# Reading an Antibody Interface: An Fv Against a ComEA Family DNA-Binding Protein

The target is a ComEA family DNA-binding protein from Evtepia gabavorous.

Target sequence: MTKNPTAQTSQPVEEPEAPGMLEGEVLDLNTATLSDLMRLPGIGEKKGSAILAWRQEKGGFSAVEELLEVKGIGEATLERLRPYVTVGVPAVEKGGDHGTDSGG

Starting antibody Fv, heavy and light variable domains: VH: EVQLEESGPELVKPGASVKISCKASGYTFTQYAINWLRQKPGQGLEWIGWVRTRYTRYNEKFKDKATLTADTSSSIVYMHLSSLTSDDNAVYFCTRINGRGQFDYWGEGTLLTVSS VL: DILMTQTPLSLPVSLGDQASISCRSSQSLQLTTGINLLEWYLQKPGQSPTLLIYKASELESGVPDRFSGSGSGTDFTLKISRVEAEDLGVYYCFQNIYNPPTFGAGTKLEVK

Every structure and every outcome below is computed by a prediction model; none has been tested by experiment. H: and L: mark the binder's heavy and light chains, each numbered sequentially from its first residue.

## CDR-H2 beside target Asp28

Trial 1 makes two heavy-chain substitutions, H:Arg52Gly in CDR-H2 and H:Gln102Glu in CDR-H3. H:Arg52 forms a salt bridge with target Asp28, while H:Gln102 has no steady contact with the target. The double variant is a poorer predicted binder, so the starting design remains the best design so far. H:Gly52 touches nothing steadily, and H:Glu102 only grazes target Gln56. The pose also shifts: H:Thr53 gains contact with target Val89 and H:Tyr55 with target Glu25, but the side chain of H:Arg100 loses its hydrogen bond to the backbone of target Gln56. A likely reason is the lost charge pairing, since glycine has no side chain to offer Asp28.

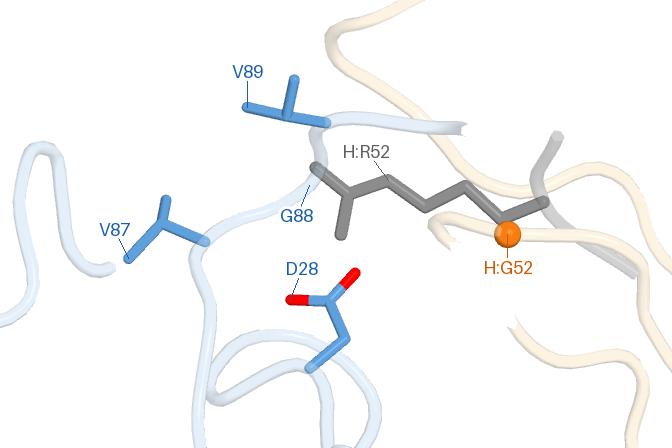
H:Arg52Gly beside target Asp28, Val87, Gly88 and Val89, with the old side chain in gray, the new residue in orange and the target in blue. Only one of the repeated predictions is pictured each time, with dashes for its possible hydrogen bonds; the text goes by what most predictions agree on, which may be fewer bonds.

Trial 2 returns to the same position with H:Arg52Lys and adds H:Gln31Lys in CDR-H1. H:Arg52 again starts from its salt bridge with target Asp28, and H:Gln31 makes marginal contact with target Asp101. This time the predicted effect is positive, and both substitutions are carried forward. H:Lys52 keeps the salt bridge, rests against target Asp28 and Gly88, and adds a side-chain hydrogen bond to the backbone of target Val87. H:Lys31 has no steady contact. The gain may come from a positive charge that is kept and also finds a second polar partner, though the trial does not separate the two substitutions.

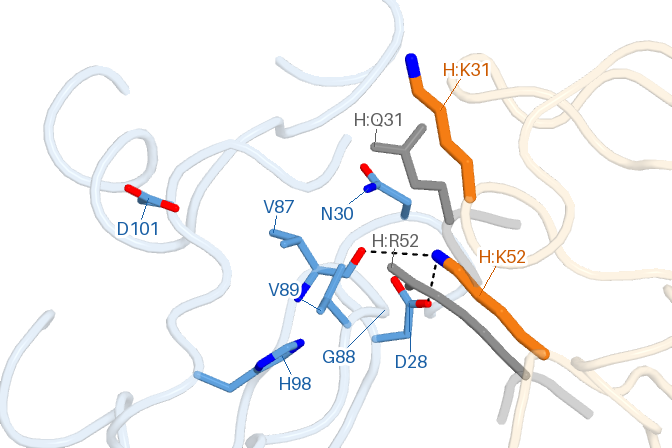
H:Arg52Lys and H:Gln31Lys, with target Asp28, Val87, Gly88 and Asp101 among the residues drawn.

## CDR-L3 at target residues 33 to 36

Trial 3 is a single substitution in CDR-L3, L:Asn99Ser. L:Asn99 hydrogen-bonds to target Thr33 and Asp36, lies against Thr33 and Ser35, and makes a further hydrogen bond to Ser35 through its own backbone. Predicted binding is much weaker with serine, and the best design so far is unchanged. The model now docks the binder differently, with L:Ser99 touching and hydrogen-bonding to target Glu23 instead. Serine is also polar but shorter, so it probably cannot replace the set of contacts that asparagine makes.

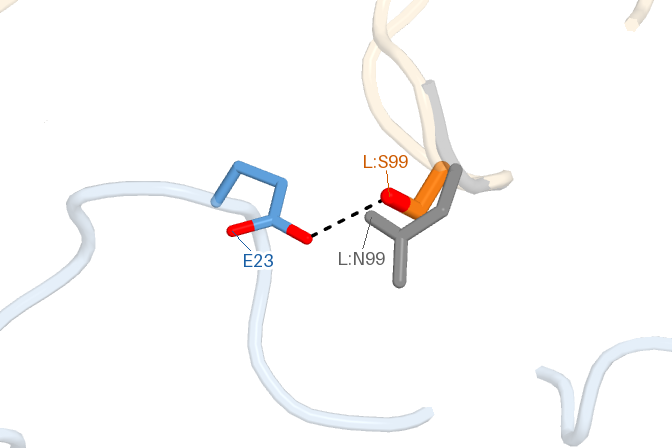
L:Asn99Ser near target Glu23, with the old binder laid onto the new pose.

Trial 4 repeats L:Asn99Ser and pairs it with H:Arg100Tyr in CDR-H3. H:Arg100 lies against target Gln56 and Gly59 and holds the backbone of Gln56 with a side-chain hydrogen bond; its own backbone also hydrogen-bonds to Gln56. The pair is a much poorer predicted binder and is not kept. H:Tyr100 still rests against Gln56 and Gly59, but both hydrogen bonds are gone, and L:Ser99 only brushes target Thr33 and Ser35. Lost polar contacts on both chains probably contribute, in shares this trial cannot assign.

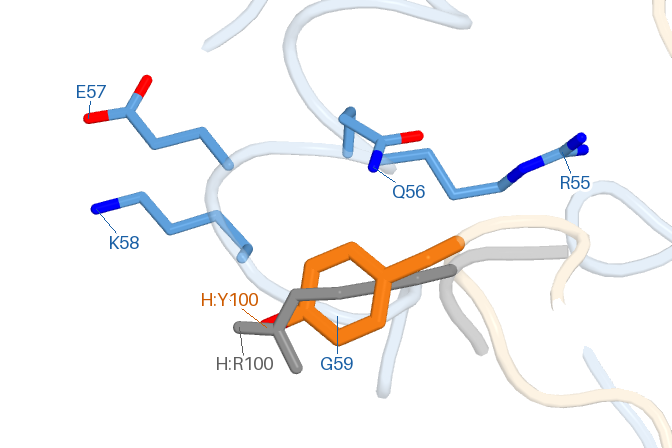
H:Arg100Tyr beside target Arg55, Gln56, Glu57, Lys58 and Gly59.

Trial 5 combines L:Asn99Lys with H:Gly99Pro in CDR-H3. L:Asn99 has the hydrogen bonds already described, and H:Gly99 makes slight contact with target Arg55, Gly59 and Gly60. The predicted effect is strongly negative, and the best design so far stands. The binder again settles in a different pose. There L:Lys99 forms a salt bridge with target Glu23 and a side-chain hydrogen bond to the backbone of Met21, while H:Pro99 sits loosely near Glu25, Val26 and Leu27. A new salt bridge evidently does not make up for the original arrangement, but the blame cannot be divided between the two substitutions.

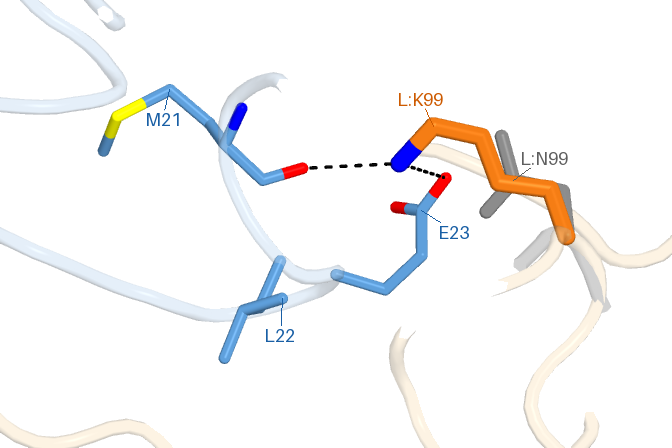
L:Asn99Lys near target Met21, Leu22 and Glu23, with the old binder laid onto the new pose.

## CDR-H2 charges and their light-chain partners

Trial 6 reverses a charge with H:Lys52Glu and also makes L:Lys55His in CDR-L2. H:Lys52 carries the salt bridge to target Asp28 and the hydrogen bond to the backbone of Val87; L:Lys55 lies against target Gln56. This variant is predicted to bind far more weakly, and neither substitution is kept. H:Glu52 now sits near Asp28, a residue of the same charge. L:His55 keeps its contact with Gln56 and even gains a hydrogen bond to it, while the pose shifts and L:Thr33 loses target Ser49. Repulsion between the two acids is a plausible cause, although the histidine was not tested alone.

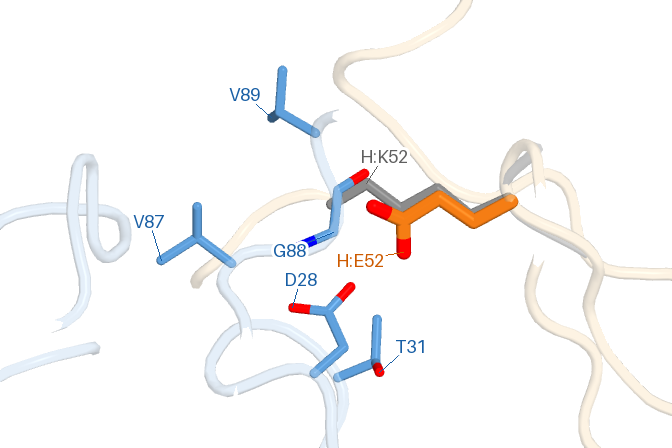
H:Lys52Glu near target Asp28, Val87, Gly88 and Val89, with the old binder laid onto the new pose.

Trial 7 moves along CDR-H2 to H:Arg57Ile and adds L:Asn99Val. H:Arg57 forms salt bridges with target Glu25 and Asp36, though it also lies close to the like-charged Arg39. L:Asn99 hydrogen-bonds to Asp36 as well. The outcome is a much poorer predicted binder, and the best design so far does not change. The model gives no reliable placement for this variant, so no new contacts can be read. Both replacements are nonpolar, which probably leaves Asp36 without its polar partners.

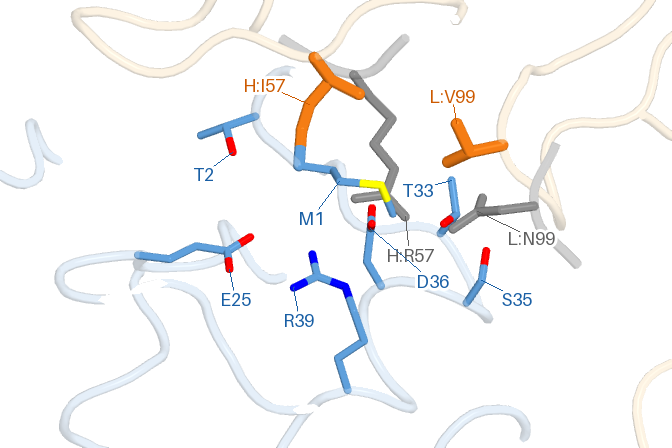
H:Arg57Ile and L:Asn99Val, with target Glu25, Thr33, Ser35, Asp36 and Arg39 among the residues drawn.

## CDR-H3 beside Gln56 and CDR-L1 beside Ser49

Trial 8 tests H:Arg100Gln alone. The arginine's contacts are those listed earlier: a side-chain and a backbone hydrogen bond to target Gln56, plus contact with Gln56 and Gly59. Predicted binding is weaker, so arginine stays. Glutamine keeps the side-chain hydrogen bond to the backbone of Gln56 and still touches both residues, but the hydrogen bond from the binder's own backbone is lost. That loss, together with the shorter side chain, may explain the decline.

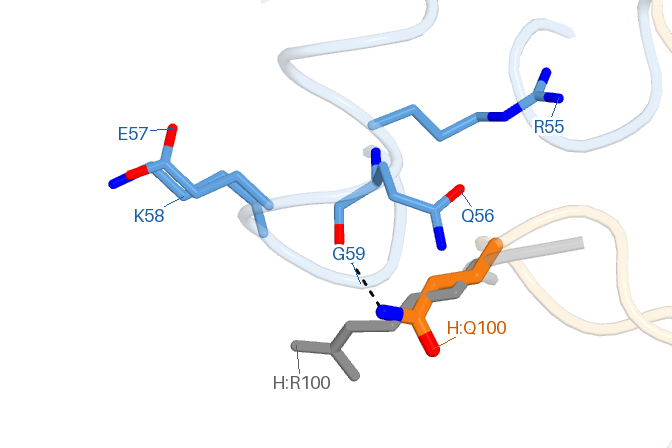
H:Arg100Gln beside target Arg55, Gln56, Glu57, Lys58 and Gly59.

Trial 9 places an acid at the same position, H:Arg100Glu, together with H:Thr53Gly in CDR-H2. H:Thr53 makes only passing contact with target Gly88 and Pro90. The pair is a far poorer predicted binder, and the best design so far is retained. H:Glu100 keeps the backbone hydrogen bond to Gln56 and touches Gly59, but its side chain no longer hydrogen-bonds to the target; H:Gly53 has no steady contact. The missing side-chain bond is the likelier source of the loss, given how little H:Thr53 touched.

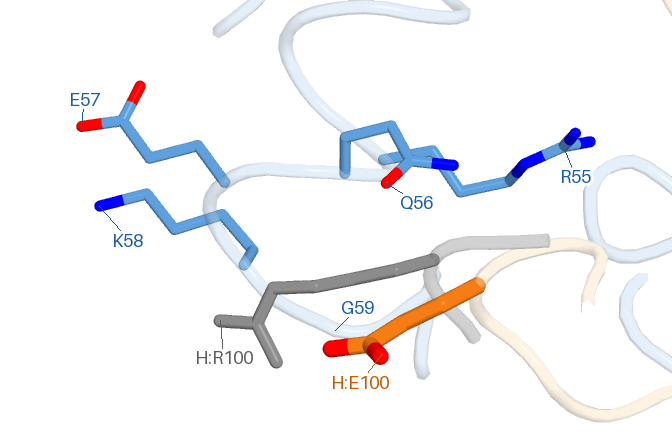
H:Arg100Glu beside target Arg55, Gln56, Glu57, Lys58 and Gly59.

Trial 10 turns to the light chain with L:Thr32Lys in CDR-L1 and L:Tyr98Glu in CDR-L3. L:Thr32 sits against target Glu45, Lys46 and Ser49 and hydrogen-bonds to Ser49 through both side chain and backbone. L:Tyr98 rests on target Leu34. The predicted effect is strongly negative, and both original residues remain. No trustworthy pose emerges, so the new contacts are unknown. One plausible problem is the placing of a charged glutamate where an aromatic ring met a nonpolar leucine, but the lysine may matter just as much.

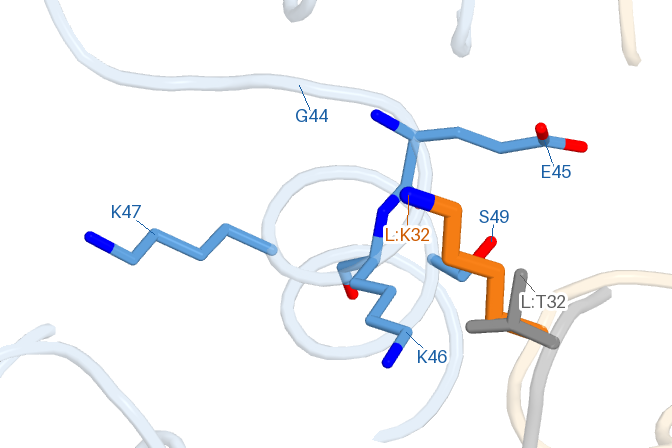
L:Thr32Lys near target Gly44, Glu45, Lys46, Lys47 and Ser49, with the variant laid onto the earlier design's pose.

Trial 11 is the single substitution H:Gly99Asp in CDR-H3. In the best design so far, H:Gly99 makes slight contact with target Arg55, Gly59 and Gly60. With aspartate the design is a better predicted binder, and H:Asp99 is carried forward. It rests against target Asn30 and Gly60, and its backbone hydrogen-bonds to Arg55. The pose shifts a little, costing H:Lys52 its hydrogen bond to the backbone of Val87. The gain probably reflects a polar side chain meeting polar Asn30, where glycine had none to offer.

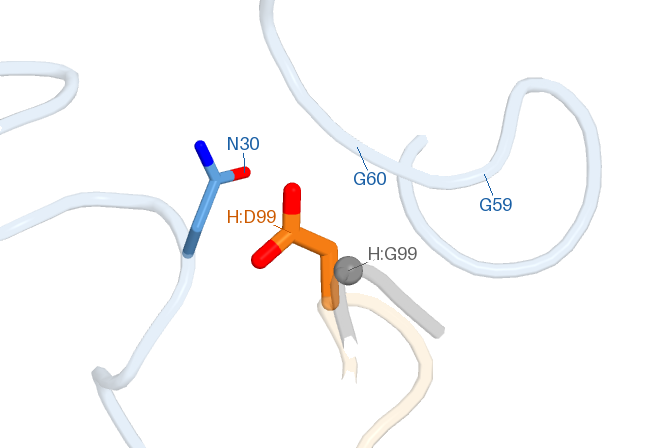
H:Gly99Asp beside target Asn30, Gly59 and Gly60.

Trial 12 shortens the neighboring residue with H:Arg100Ser, now in the presence of H:Asp99. H:Arg100 still has its full set of contacts with target Gln56 and Gly59. Predicted binding becomes much weaker, and the arginine is kept. Serine retains only the backbone hydrogen bond to Gln56. As the pose shifts, H:Lys52 gains contact with target Asp28 and L:Lys55 with Gln56, while L:Thr33 loses Ser49. The small side chain probably cannot reach what arginine reached.

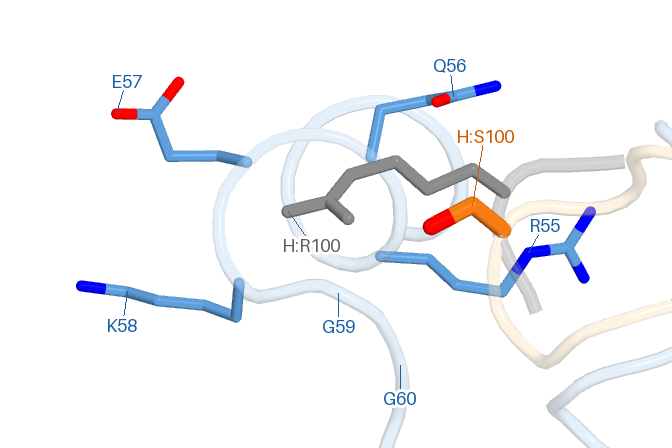
H:Arg100Ser beside target Arg55, Gln56, Glu57, Lys58, Gly59 and Gly60.

## The CDR-H1 edge and the light-chain helix contacts

Trial 13 pairs H:Thr30Trp in CDR-H1 with H:Thr53Glu in CDR-H2. Both threonines rest against target Val89. The result is about level with the best design so far, which therefore stays in place. H:Trp30 touches Val89 and also Pro90, whereas H:Glu53 only skims Val89. A larger aromatic contact on one side and a weakened one on the other might cancel, but the contacts do not settle it.

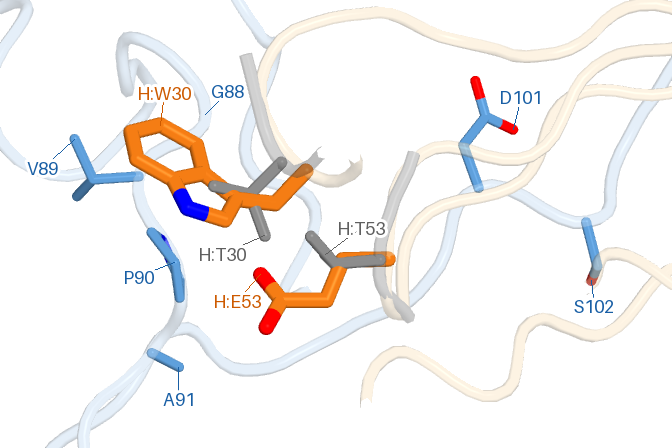
H:Thr30Trp and H:Thr53Glu, with target Gly88, Val89, Pro90 and Asp101 among the residues drawn.

Trial 14 makes L:Leu31Arg in CDR-L1 and L:Asn96Ser in CDR-L3. L:Leu31 lies against target Ser49, Leu52 and Ala53; L:Asn96 has only slight contact with Thr33. The double variant is a much poorer predicted binder and is set aside. Its pose is too uncertain to read. Putting a charged side chain where leucine met Leu52 and Ala53 is a reasonable suspect, though L:Asn96Ser was not tested separately.

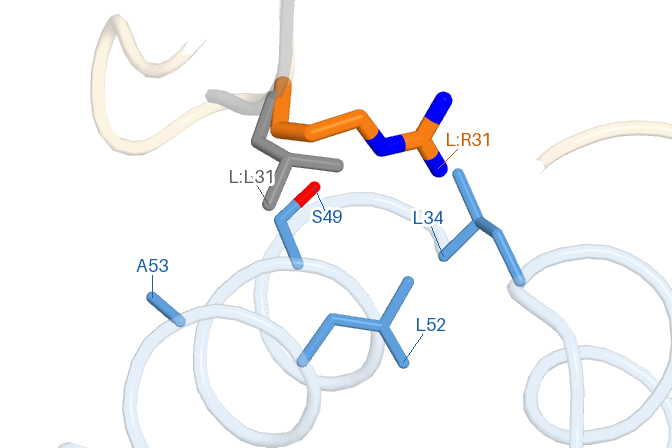
L:Leu31Arg near target Leu34, Ser49, Leu52 and Ala53, with the variant laid onto the earlier design's pose.

Trial 15 combines H:Thr30Ser with L:Tyr98Trp. H:Thr30 touches target Val89, and L:Tyr98 touches Leu34. Here the model predicts stronger binding, and both substitutions are carried forward. H:Ser30 has no steady contact, while L:Trp98 reaches both Leu34 and Met38. In a shifted pose, H:Tyr55 loses Pro90 and L:Ile97 loses its contact with the Leu34 side chain. The larger aromatic surface against two nonpolar residues is a likely contributor, but the pair was not separated.

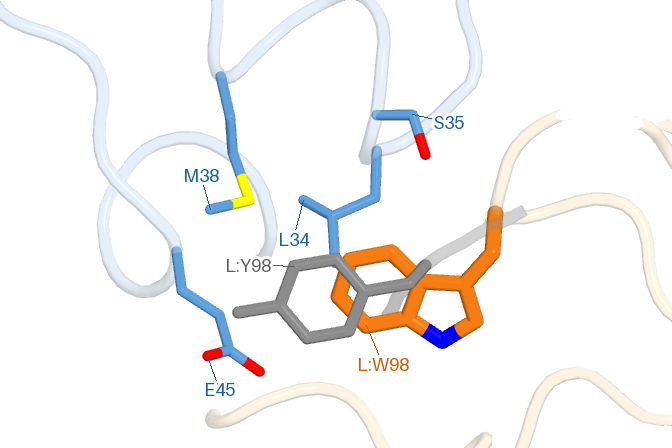
L:Tyr98Trp beside target Leu34, Ser35, Met38 and Glu45.

The design from Trial 15 is the best overall, and a far better predicted binder than the start. It carries H:Thr30Ser, H:Gln31Lys, H:Arg52Lys, H:Gly99Asp and L:Tyr98Trp.

Final design, heavy and light variable domains: VH: EVQLEESGPELVKPGASVKISCKASGYTFSKYAINWLRQKPGQGLEWIGWVKTRYTRYNEKFKDKATLTADTSSSIVYMHLSSLTSDDNAVYFCTRINDRGQFDYWGEGTLLTVSS VL: DILMTQTPLSLPVSLGDQASISCRSSQSLQLTTGINLLEWYLQKPGQSPTLLIYKASELESGVPDRFSGSGSGTDFTLKISRVEAEDLGVYYCFQNIWNPPTFGAGTKLEVK

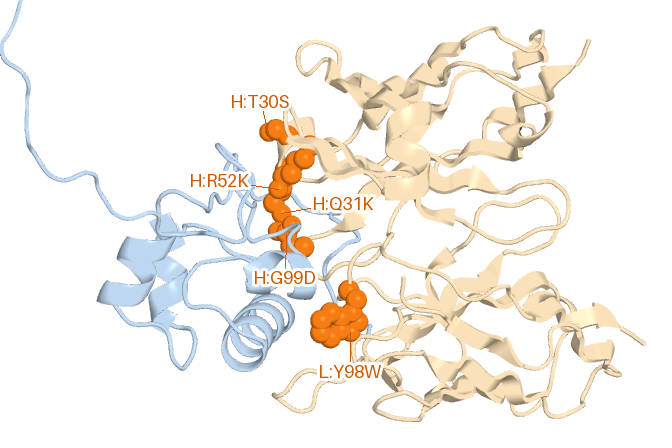
The whole final complex, with the target in pale blue, the binder in pale orange and the side chains that differ from the start as orange spheres.

## What this target wants from a binder

The predictions favor a binder that answers the target's acids with positive charge. At H:52, lysine beside target Asp28 does well, while glycine and glutamate fare worse, although each came with a second substitution. H:Arg57 plays a similar part at Asp36, but its only test also changed L:Asn99.

In CDR-H3, the evidence is firmest for H:Arg100, where glutamine and serine were each tried alone. The model favors a long side chain that hydrogen-bonds to the backbone of target Gln56; keeping the binder's own backbone bond is not enough. Next to it, H:Asp99 is favored over glycine, also in a single test.

On the light chain, L:Asn99 looks hard to replace. Serine alone is costly, and serine, lysine and valine also do poorly in combinations. Position L:98 appears to want a large aromatic side chain against Leu34 and Met38. L:Leu31 and L:Thr32 seem best left nonpolar and small and polar, respectively, though neither was tested alone.

What to avoid, on these predictions, is an acid near Asp28, a shortened side chain at H:100, and charge where the light chain meets nonpolar helix residues. The edge near Val89 looks more forgiving: changing H:30 and H:53 together leaves the prediction about level.